The surface covered by the binder was largely helical and rich in glutamate and glutamine, with a few leucines and adjoining stretches of loop. It belonged to the exodeoxyribonuclease 7 small subunit of a Dehalococcoidia bacterium, and the binder was a nanobody of 126 residues.

Target sequence: MQEESKTDDEFKDLTFEQALEQLEETVRAMEAGELSLQETTALFERGMRLANYCGDVLSKAELKITQIQTAYGESPEPADAEPF

Starting design: QVQLVESGGGSVQAGGSLRLSCAASGNTGLILIIGWFRQAPGKEREGVAALLPAADSAYYADSVKGRFTVSLDNAKNTVYLQMNSLKPEDTALYYCAAAVRLRGGLTLREEDVDYWGQGTQVTVSA

Modelled complex:
């Protein structure tokens, strides 16, 4: 399985759960209300990078699940995907 | 998991300078705030300086303000503490400390620290 990264190396070793927790903590720090505008903007940008990293990890997980389904499927000619 | 390794401690006469280094490795993306604590013999460990890397914003204890400077080298994942105009009361074991969250404001409090270094001794003689 090839992994394609579109995000900063900053978070490359974080699991999805760790990255999501960091996104939540970054938002909490901004909400505490003791930051300057500059500090708040910088944390907002960090949050955006974390969210993008989480999205990338999810996309790679979806690909892996599809590959597993194809490997164990009865026939390579699948019907239309079921809704949700 | 984050590992923090301090270096640069030593002995110096009052009025001198030292620069401490803290190399961070492992899952350093977990770090929201990183800084320095110190503990003199028989005293409680106290915060010295902290850095919010995302904003490159630094915070200092009043006792060191104007004398100490914390800085970050992102390329090396290394935080520095430049200590100038050292006094005998700066003698302590200095610890690098990192937290993955802020609780109770912007200052790095001992109870909020998630990762500690081993400590490096700084001794300032009169």
């Amino acid at each position: 399985m090839q992994e394609e990264s579109k995000t900063d190396d900053e978070f490359k070793d974080l699991t999805f759960e760790q990255a999501l927790e960091q996104l939540e903590e970054t938002v909490r720090a901004m909400e505490a209300g003791e930051l300057s505008l500059q500090e708040t903007t910088a944390l907002f940008e960090r949050g955006m990078r974390l969210a993008n990293y989480c999205g990338d990890v999810l996309s790679k997980a979806e690909l892996k699940i599809t590959q597993i389904q194809t490997a164990y499927g009865e026939s390579p000619e699948p019907a239309d995907a079921e809704p949700f | 998991q984050v590992q923090l390794v301090e270096s640069g401690g030593g002995s110096v006469q009052a009025g001198g300078s030292l620069r401490l280094s803290c190399a961070a490795s492992g899952n350093t993306g977990l770090i929201l705030i990183i800084g320095w604590f110190r503990q003199a013999p028989g005293k409680e460990r106290e915060g010295v300086a902290a850095l919010l890397p995302a904003a490159d914003s630094a915070y200092y204890a009043d006792s060191v303000k104007g004398r100490f400077t914390v800085s970050l080298d992102n390329a090396k994942n290394t935080v520095y503490l430049q200590m100038n105009s050292l006094k005998p009361e700066d003698t302590a074991l200095y610890y690098c400390a990192a937290a993955v969250r802020l609780r109770g404001g912007l200052t790095l409090r001992e109870e909020d620290v998630d990762y500690w270094g081993q400590g490096t001794q700084v001794t300032v003689s009169a």

All structures and binding effects described here were computed, not measured. Residues are numbered sequentially along each chain, without an antibody scheme. The starting design met the target with all three binding loops (CDR1, CDR2 and CDR3) and served as the first lead. Each new design was made from the current lead and compared with it.

## Leu52 to His

Changing Leu52 to His gave a weaker predicted binder. This CDR2 leucine had rested against target Glu39 and Leu43, whereas the variant could not be placed with confidence. A polar ring probably suited the greasy side chain of Leu43 less well.

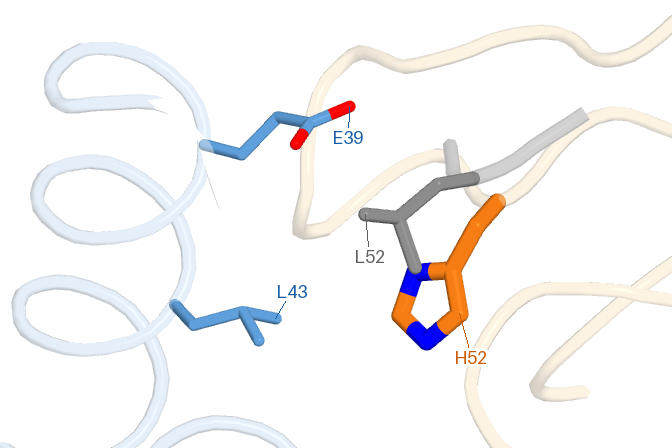
Binder Leu52 to His beside target Glu39 and Leu43, with the old side chain in gray, the new in orange and target residues in blue. Here and below, any dashes link polar atoms that lie close in one sampled model; the text goes by what most predictions agree on, which may be fewer bonds.

## Ile31 to Val

By the model's reckoning, the Ile31 to Val variant bound about as well as the current lead. Either side chain at this CDR1 position only grazed target Arg46, so losing a carbon apparently cost little. Binder Gly105 gained a backbone hydrogen bond to target Glu34, but the change was not kept.

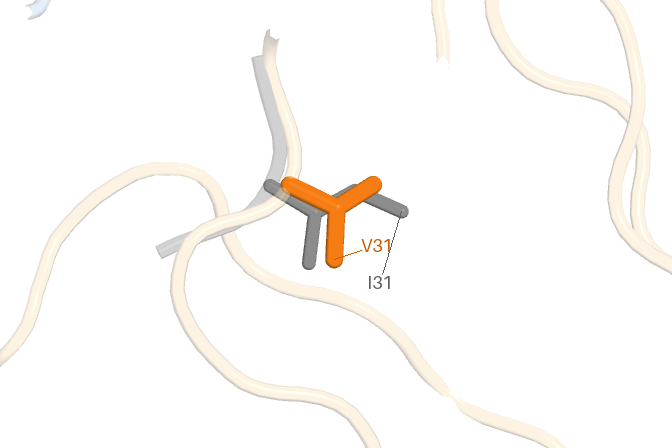
Binder Ile31 to Val, with no target residue near enough to be drawn.

## Ser57 to Ala

With Ser57 changed to Ala, predicted affinity diminished. The CDR2 serine had lain against target Glu39 and hydrogen-bonded to it. The variant had no reliable pose, but since alanine lacks only the hydroxyl, loss of that bond was the likely cause.

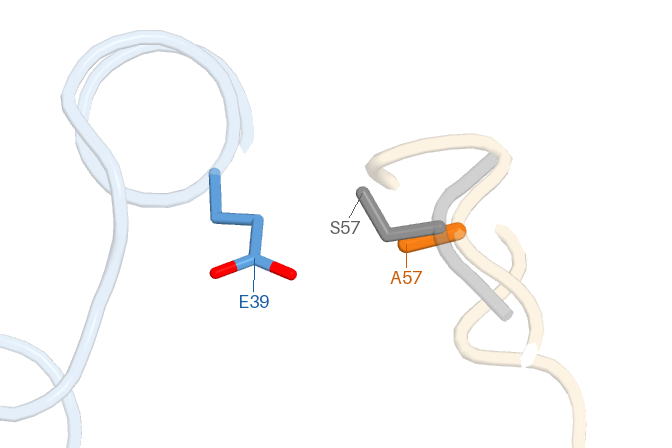
Binder Ser57 to Ala beside target Glu39.

## Asn27 to Lys and Leu32 to Val

The form carrying Asn27 to Lys and Leu32 to Val performed worse in the model than the current lead. In CDR1, Asn27 had hydrogen-bonded to target Gln18 and the backbone of target Asp13, while Leu32 leaned on target Arg46. No dependable pose emerged, and either change could have been responsible.

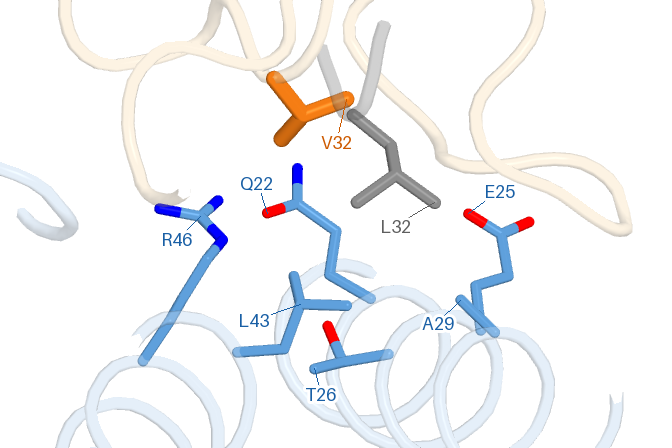
Binder Leu32 to Val among target Gln22, Thr26, Leu43 and Arg46.

## Leu30 to Phe and Leu32 to Trp

Given Leu30 to Phe and Leu32 to Trp, the nanobody was expected to bind less well. These CDR1 leucines had fitted against the target, the first at Leu14 and Gln18 and the second at Arg46. The variant's placement was uncertain, and one or both aromatic side chains may have been too bulky.

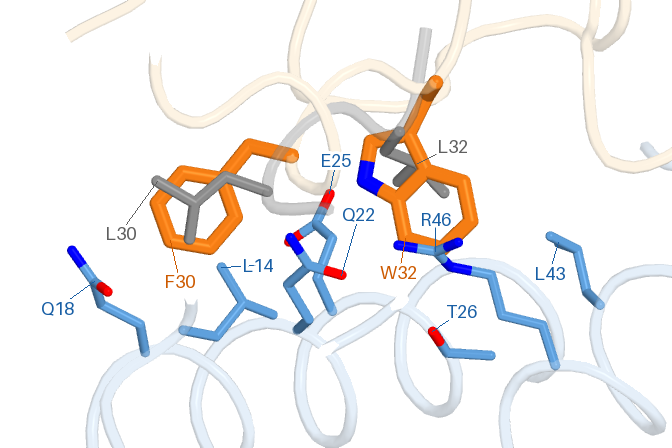
Binder Leu30 to Phe and Leu32 to Trp near target Leu14, Gln18, Gln22 and Arg46.

## Arg101 to Gln

The binding outlook for Arg101 to Gln was predicted to be negative. This CDR3 arginine had lain along target Glu25 and formed a salt bridge with it. Glutamine carries no charge, which plausibly explained the decline, although its own contacts could not be established.

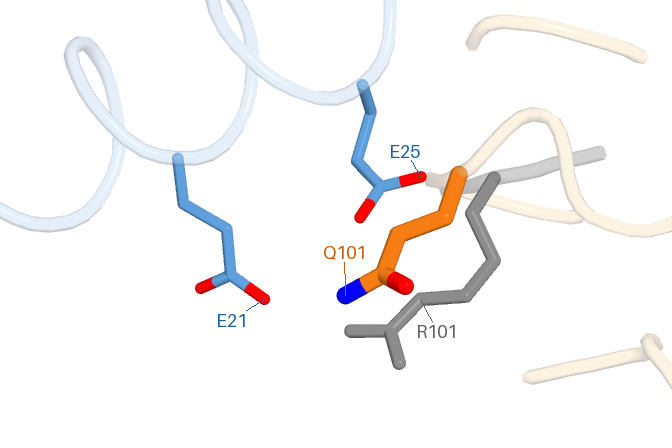
Binder Arg101 to Gln, laid onto the earlier design's pose, near target Glu21 and Glu25.

## Leu30 to Ile

Changing Leu30 to Ile left a weaker predicted binder. Besides touching target Leu14 and Gln18, the leucine had made a backbone hydrogen bond to target Gln22, and the variant found no convincing pose. Because isoleucine is the same size but branches nearer the backbone, shape seemed to matter here.

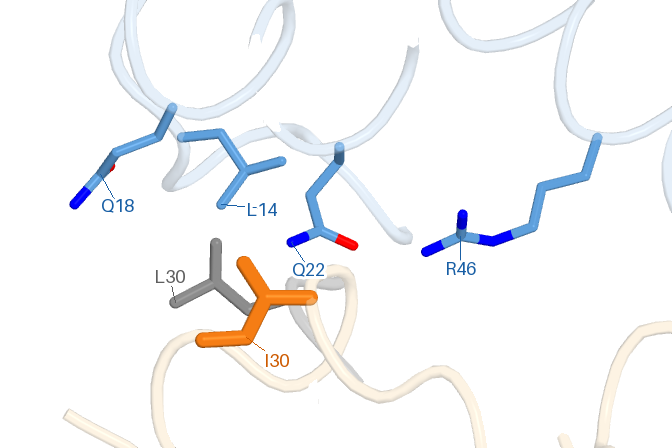
Binder Leu30 to Ile among target Leu14, Gln18, Gln22 and Arg46.

## Arg103 to Asp and Gly104 to His

The model judged the variant with Arg103 to Asp and Gly104 to His a stronger binder than the current lead. Neither CDR3 position had held a consistent contact before. Now Asp103 formed a salt bridge with target Arg28, and His104 brushed target Glu34. Backbone hydrogen bonds also appeared from binder Ala55 to target Gln38 and from binder Gly105 to target Glu34.

Placing a negative charge near a target arginine was a plausible source of the gain, but neither change was tried alone. Both were carried forward.

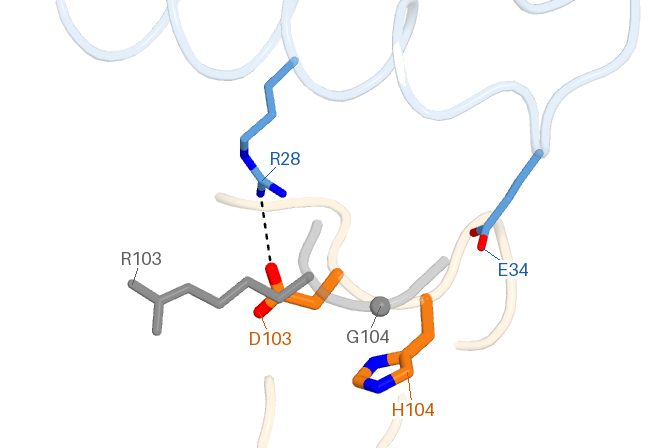
Binder Arg103 to Asp and Gly104 to His beside target Arg28 and Glu34.

## Ser57 to Phe

With Ser57 changed to Phe, computed affinity fell far below that of the current lead. No trustworthy pose was obtained. Phenylalanine could not replace the serine's hydrogen bond to target Glu39, and its ring probably crowded this polar patch.

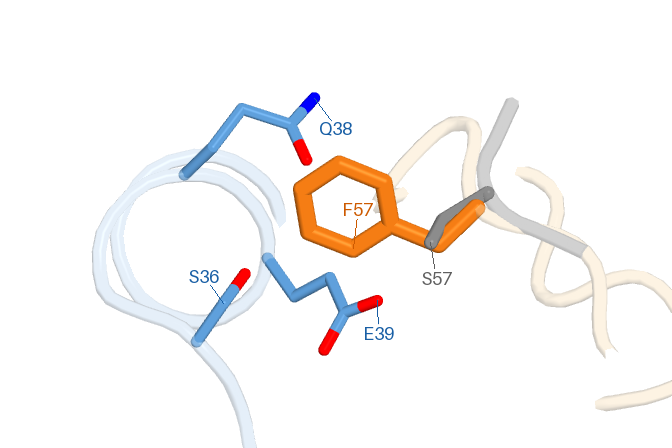
Binder Ser57 to Phe, laid onto the earlier design's pose, near target Ser36, Gln38 and Glu39.

## Gly26 to Asn and Ala54 to Gln

The form with Gly26 to Asn and Ala54 to Gln was predicted to perform on a par with the current lead. Position 26 in CDR1 still only skimmed target Asp13. In CDR2, Gln54 kept the alanine's contact with target Arg46 and also reached target Ala42 and Leu43, while binder Leu102 gained a backbone hydrogen bond to target Glu25. The added contacts brought no evident benefit, and neither change was kept.

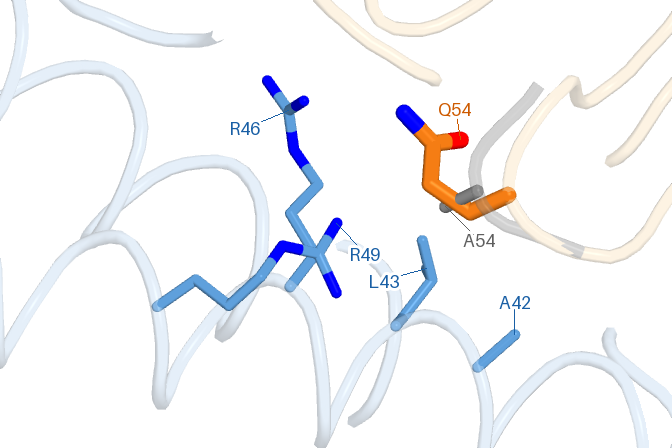
Binder Ala54 to Gln beside target Ala42, Leu43, Arg46 and Arg49.

## Ser57 to His

Given Ser57 to His, the nanobody was expected to bind far worse. The variant could not be positioned reliably. Histidine can donate a hydrogen bond, so the result suggested that pairing with target Glu39 also depended on the small size of serine.

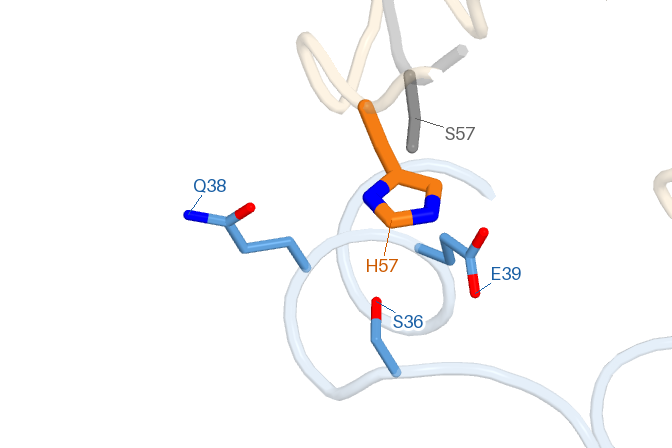
Binder Ser57 to His near target Ser36, Gln38 and Glu39.

## Leu30 to Asp and Gly105 to Leu

For Leu30 to Asp with Gly105 to Leu, the computed binding outlook was strongly negative. The new contacts remained unresolved. Aspartate put a charge where leucine had met target Leu14 and Gln18, while a side chain at position 105 may have disturbed the CDR3 backbone bond to target Glu34. The two effects could not be separated.

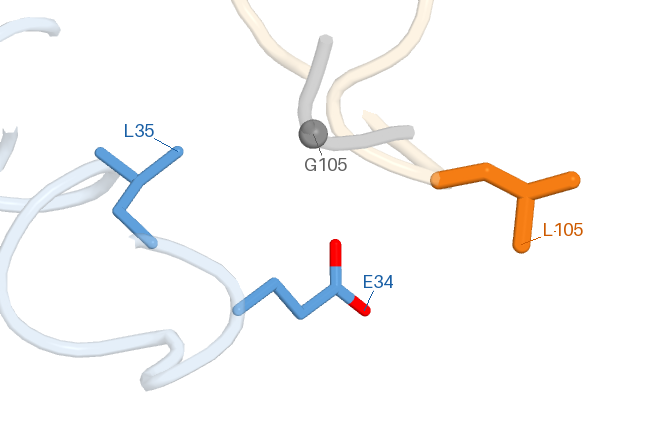
Binder Gly105 to Leu, laid onto the earlier design's pose, beside target Glu34 and Leu35.

## Gly29 to Leu and Ile31 to Tyr

Changing Gly29 to Leu and Ile31 to Tyr produced a far weaker predicted binder. The glycine backbone had hydrogen-bonded to target Arg46, which the isoleucine touched only lightly. Added bulk at either position may have distorted CDR1, though no secure pose was available to show this.

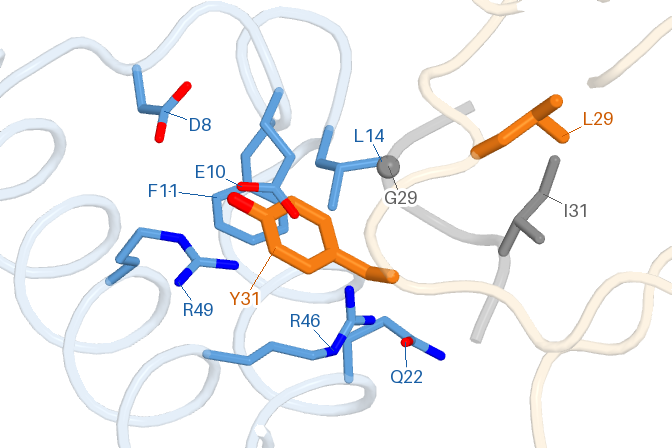
Binder Gly29 to Leu and Ile31 to Tyr, laid onto the earlier design's pose, near target Phe11, Leu14 and Arg46.

## Gly29 to Pro

By the model's estimate, the Gly29 to Pro variant bound far more weakly than the current lead. Its pose was uncertain. Proline restricts the backbone and lacks an amide hydrogen, so it may have prevented the loop shape that let glycine bond to target Arg46.

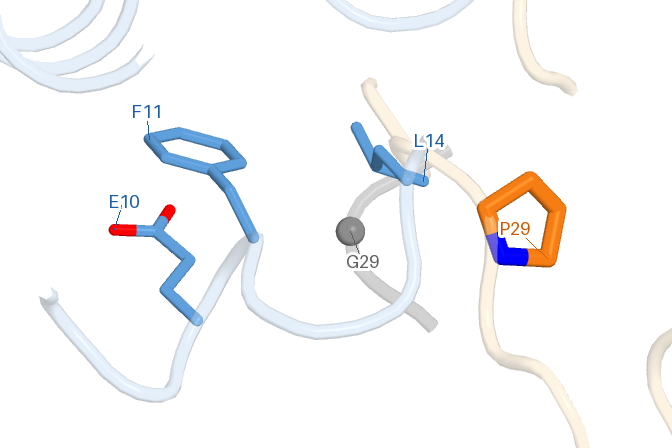
Binder Gly29 to Pro, laid onto the earlier design's pose, near target Glu10, Phe11 and Leu14.

## Leu30 to Ser

After Leu30 was changed to Ser, predicted affinity dropped steeply. The model settled on no clear arrangement, but a small polar side chain presumably could not cover target Leu14 and Gln18 as leucine had. Together with the isoleucine result, this pointed to a need for hydrophobic bulk of a particular shape.

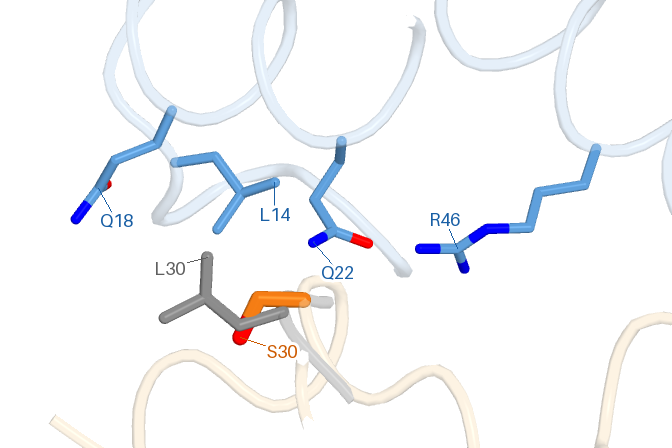
Binder Leu30 to Ser, laid onto the earlier design's pose, among target Leu14, Gln18, Gln22 and Arg46.

## Val100 to Asn

Against the target, the Val100 to Asn form was predicted to perform better than the current lead. Both residues made the same backbone hydrogen bond from CDR3 to target Gln22, so the contacts did not explain the gain. The change was carried forward.

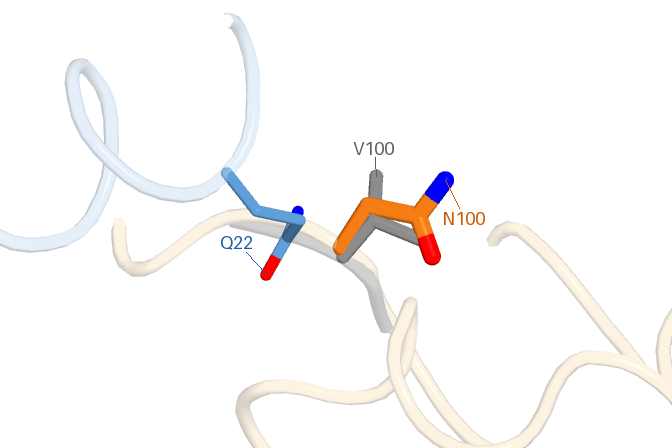
Binder Val100 to Asn beside target Gln22.

## Leu30 to Asp and Gly105 to Ile

Given Leu30 to Asp and Gly105 to Ile, the nanobody was expected to bind much less well. Leu30 had engaged target Leu14, Gln18 and Gln22, and Gly105 had bonded to target Glu34, but the variant had no credible pose. The other results at position 30 made aspartate a likely contributor, while the role of isoleucine remained unknown.

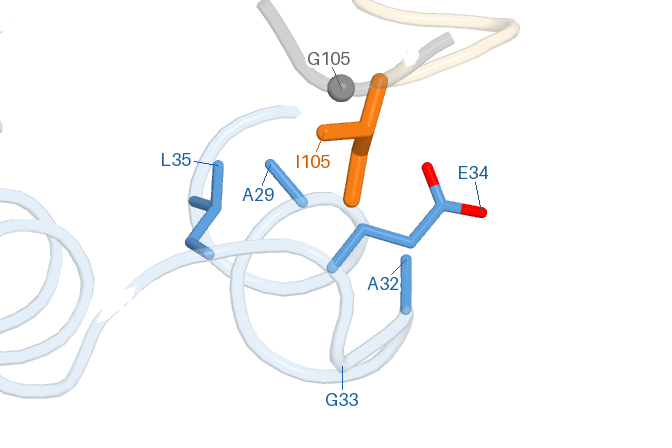
Binder Gly105 to Ile, laid onto the earlier design's pose, near target Ala29, Glu34 and Leu35.

## Tyr59 to His

The predicted binding outlook for Tyr59 to His was positive. This CDR2 tyrosine had hydrogen-bonded to target Glu39 at the start but held no lasting contact in the current lead, and histidine made none either. Binder Ser57 also lost a hydrogen bond to target Gln38. The contacts left the improvement unexplained, and the change was carried forward.

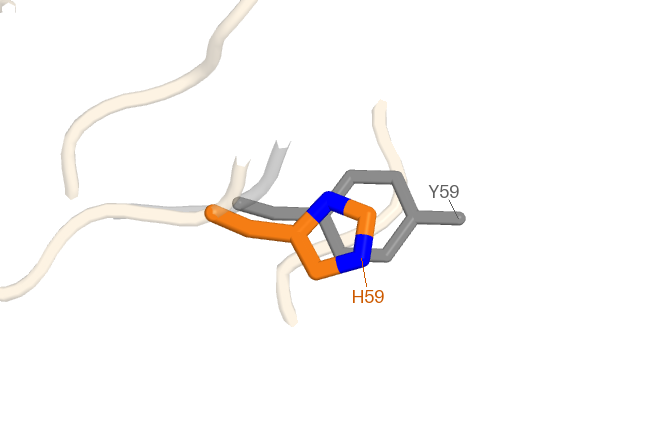
Binder Tyr59 to His, with no target residue near enough to be drawn.

## Asn27 to Gln and Leu102 to Ile

Changing Asn27 to Gln and Leu102 to Ile left predicted binding much like that of the current lead. Gln27 preserved the hydrogen bonds to target Asp13 and Gln18 and also rested against Asp13. In CDR3, Ile102 stayed on target Ala29, lost target Leu35 and gained a backbone hydrogen bond to target Arg28. These small differences may have offset one another, and neither change was kept.

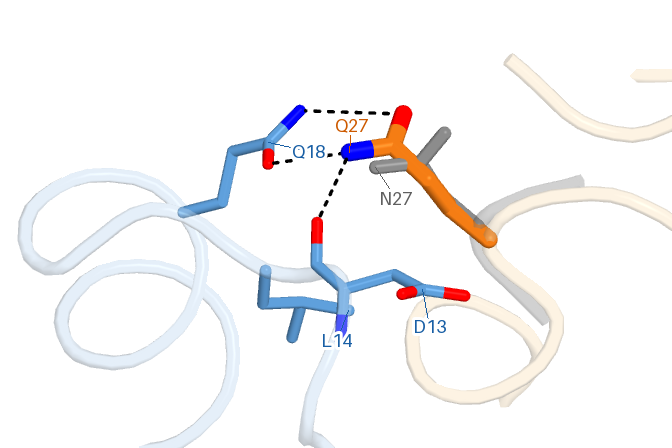
Binder Asn27 to Gln near target Asp13, Leu14 and Gln18.

## The final design and the target's preferences

The best design combined Tyr59 to His, Val100 to Asn, Arg103 to Asp and Gly104 to His. It was predicted to bind far better than the starting design, with moderate confidence in the modelled interface.

Final design: QVQLVESGGGSVQAGGSLRLSCAASGNTGLILIIGWFRQAPGKEREGVAALLPAADSAHYADSVKGRFTVSLDNAKNTVYLQMNSLKPEDTALYYCAAANRLDHGLTLREEDVDYWGQGTQVTVSA

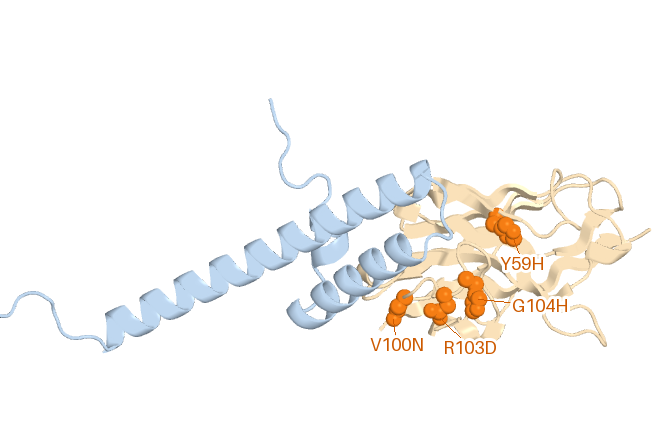
The final complex, with the target in pale blue, the binder in pale orange and side chains that differ from the start as orange spheres.

In CDR1, the predictions favored glycine at position 29, bonding to target Arg46, and leucine at 30, against target Leu14 and Gln18. An amide at 27 and leucine at 32 also appeared suitable, although neither position was changed alone. In CDR2, they favored leucine at 52, against target Glu39 and Leu43, and the small hydroxyl of serine at 57, facing Glu39.

In CDR3, the predictions favored arginine at 101 beside target Glu25, and were consistent with an aliphatic residue at 102 on target Ala29 and glycine at 105 bonding to target Glu34. Gains came from polar or charged residues where the old side chain had no steady contact of its own: His59, Asn100 and the Asp103 and His104 pair. The salt bridges of binder Arg101 and Asp103 were not evident in the final interface, so charge pairing remained a tentative explanation.

The predictions argued against proline at binder position 29, polar or differently branched replacements at 30, histidine at 52, a ring or a missing hydroxyl at 57, and neutral glutamine at 101.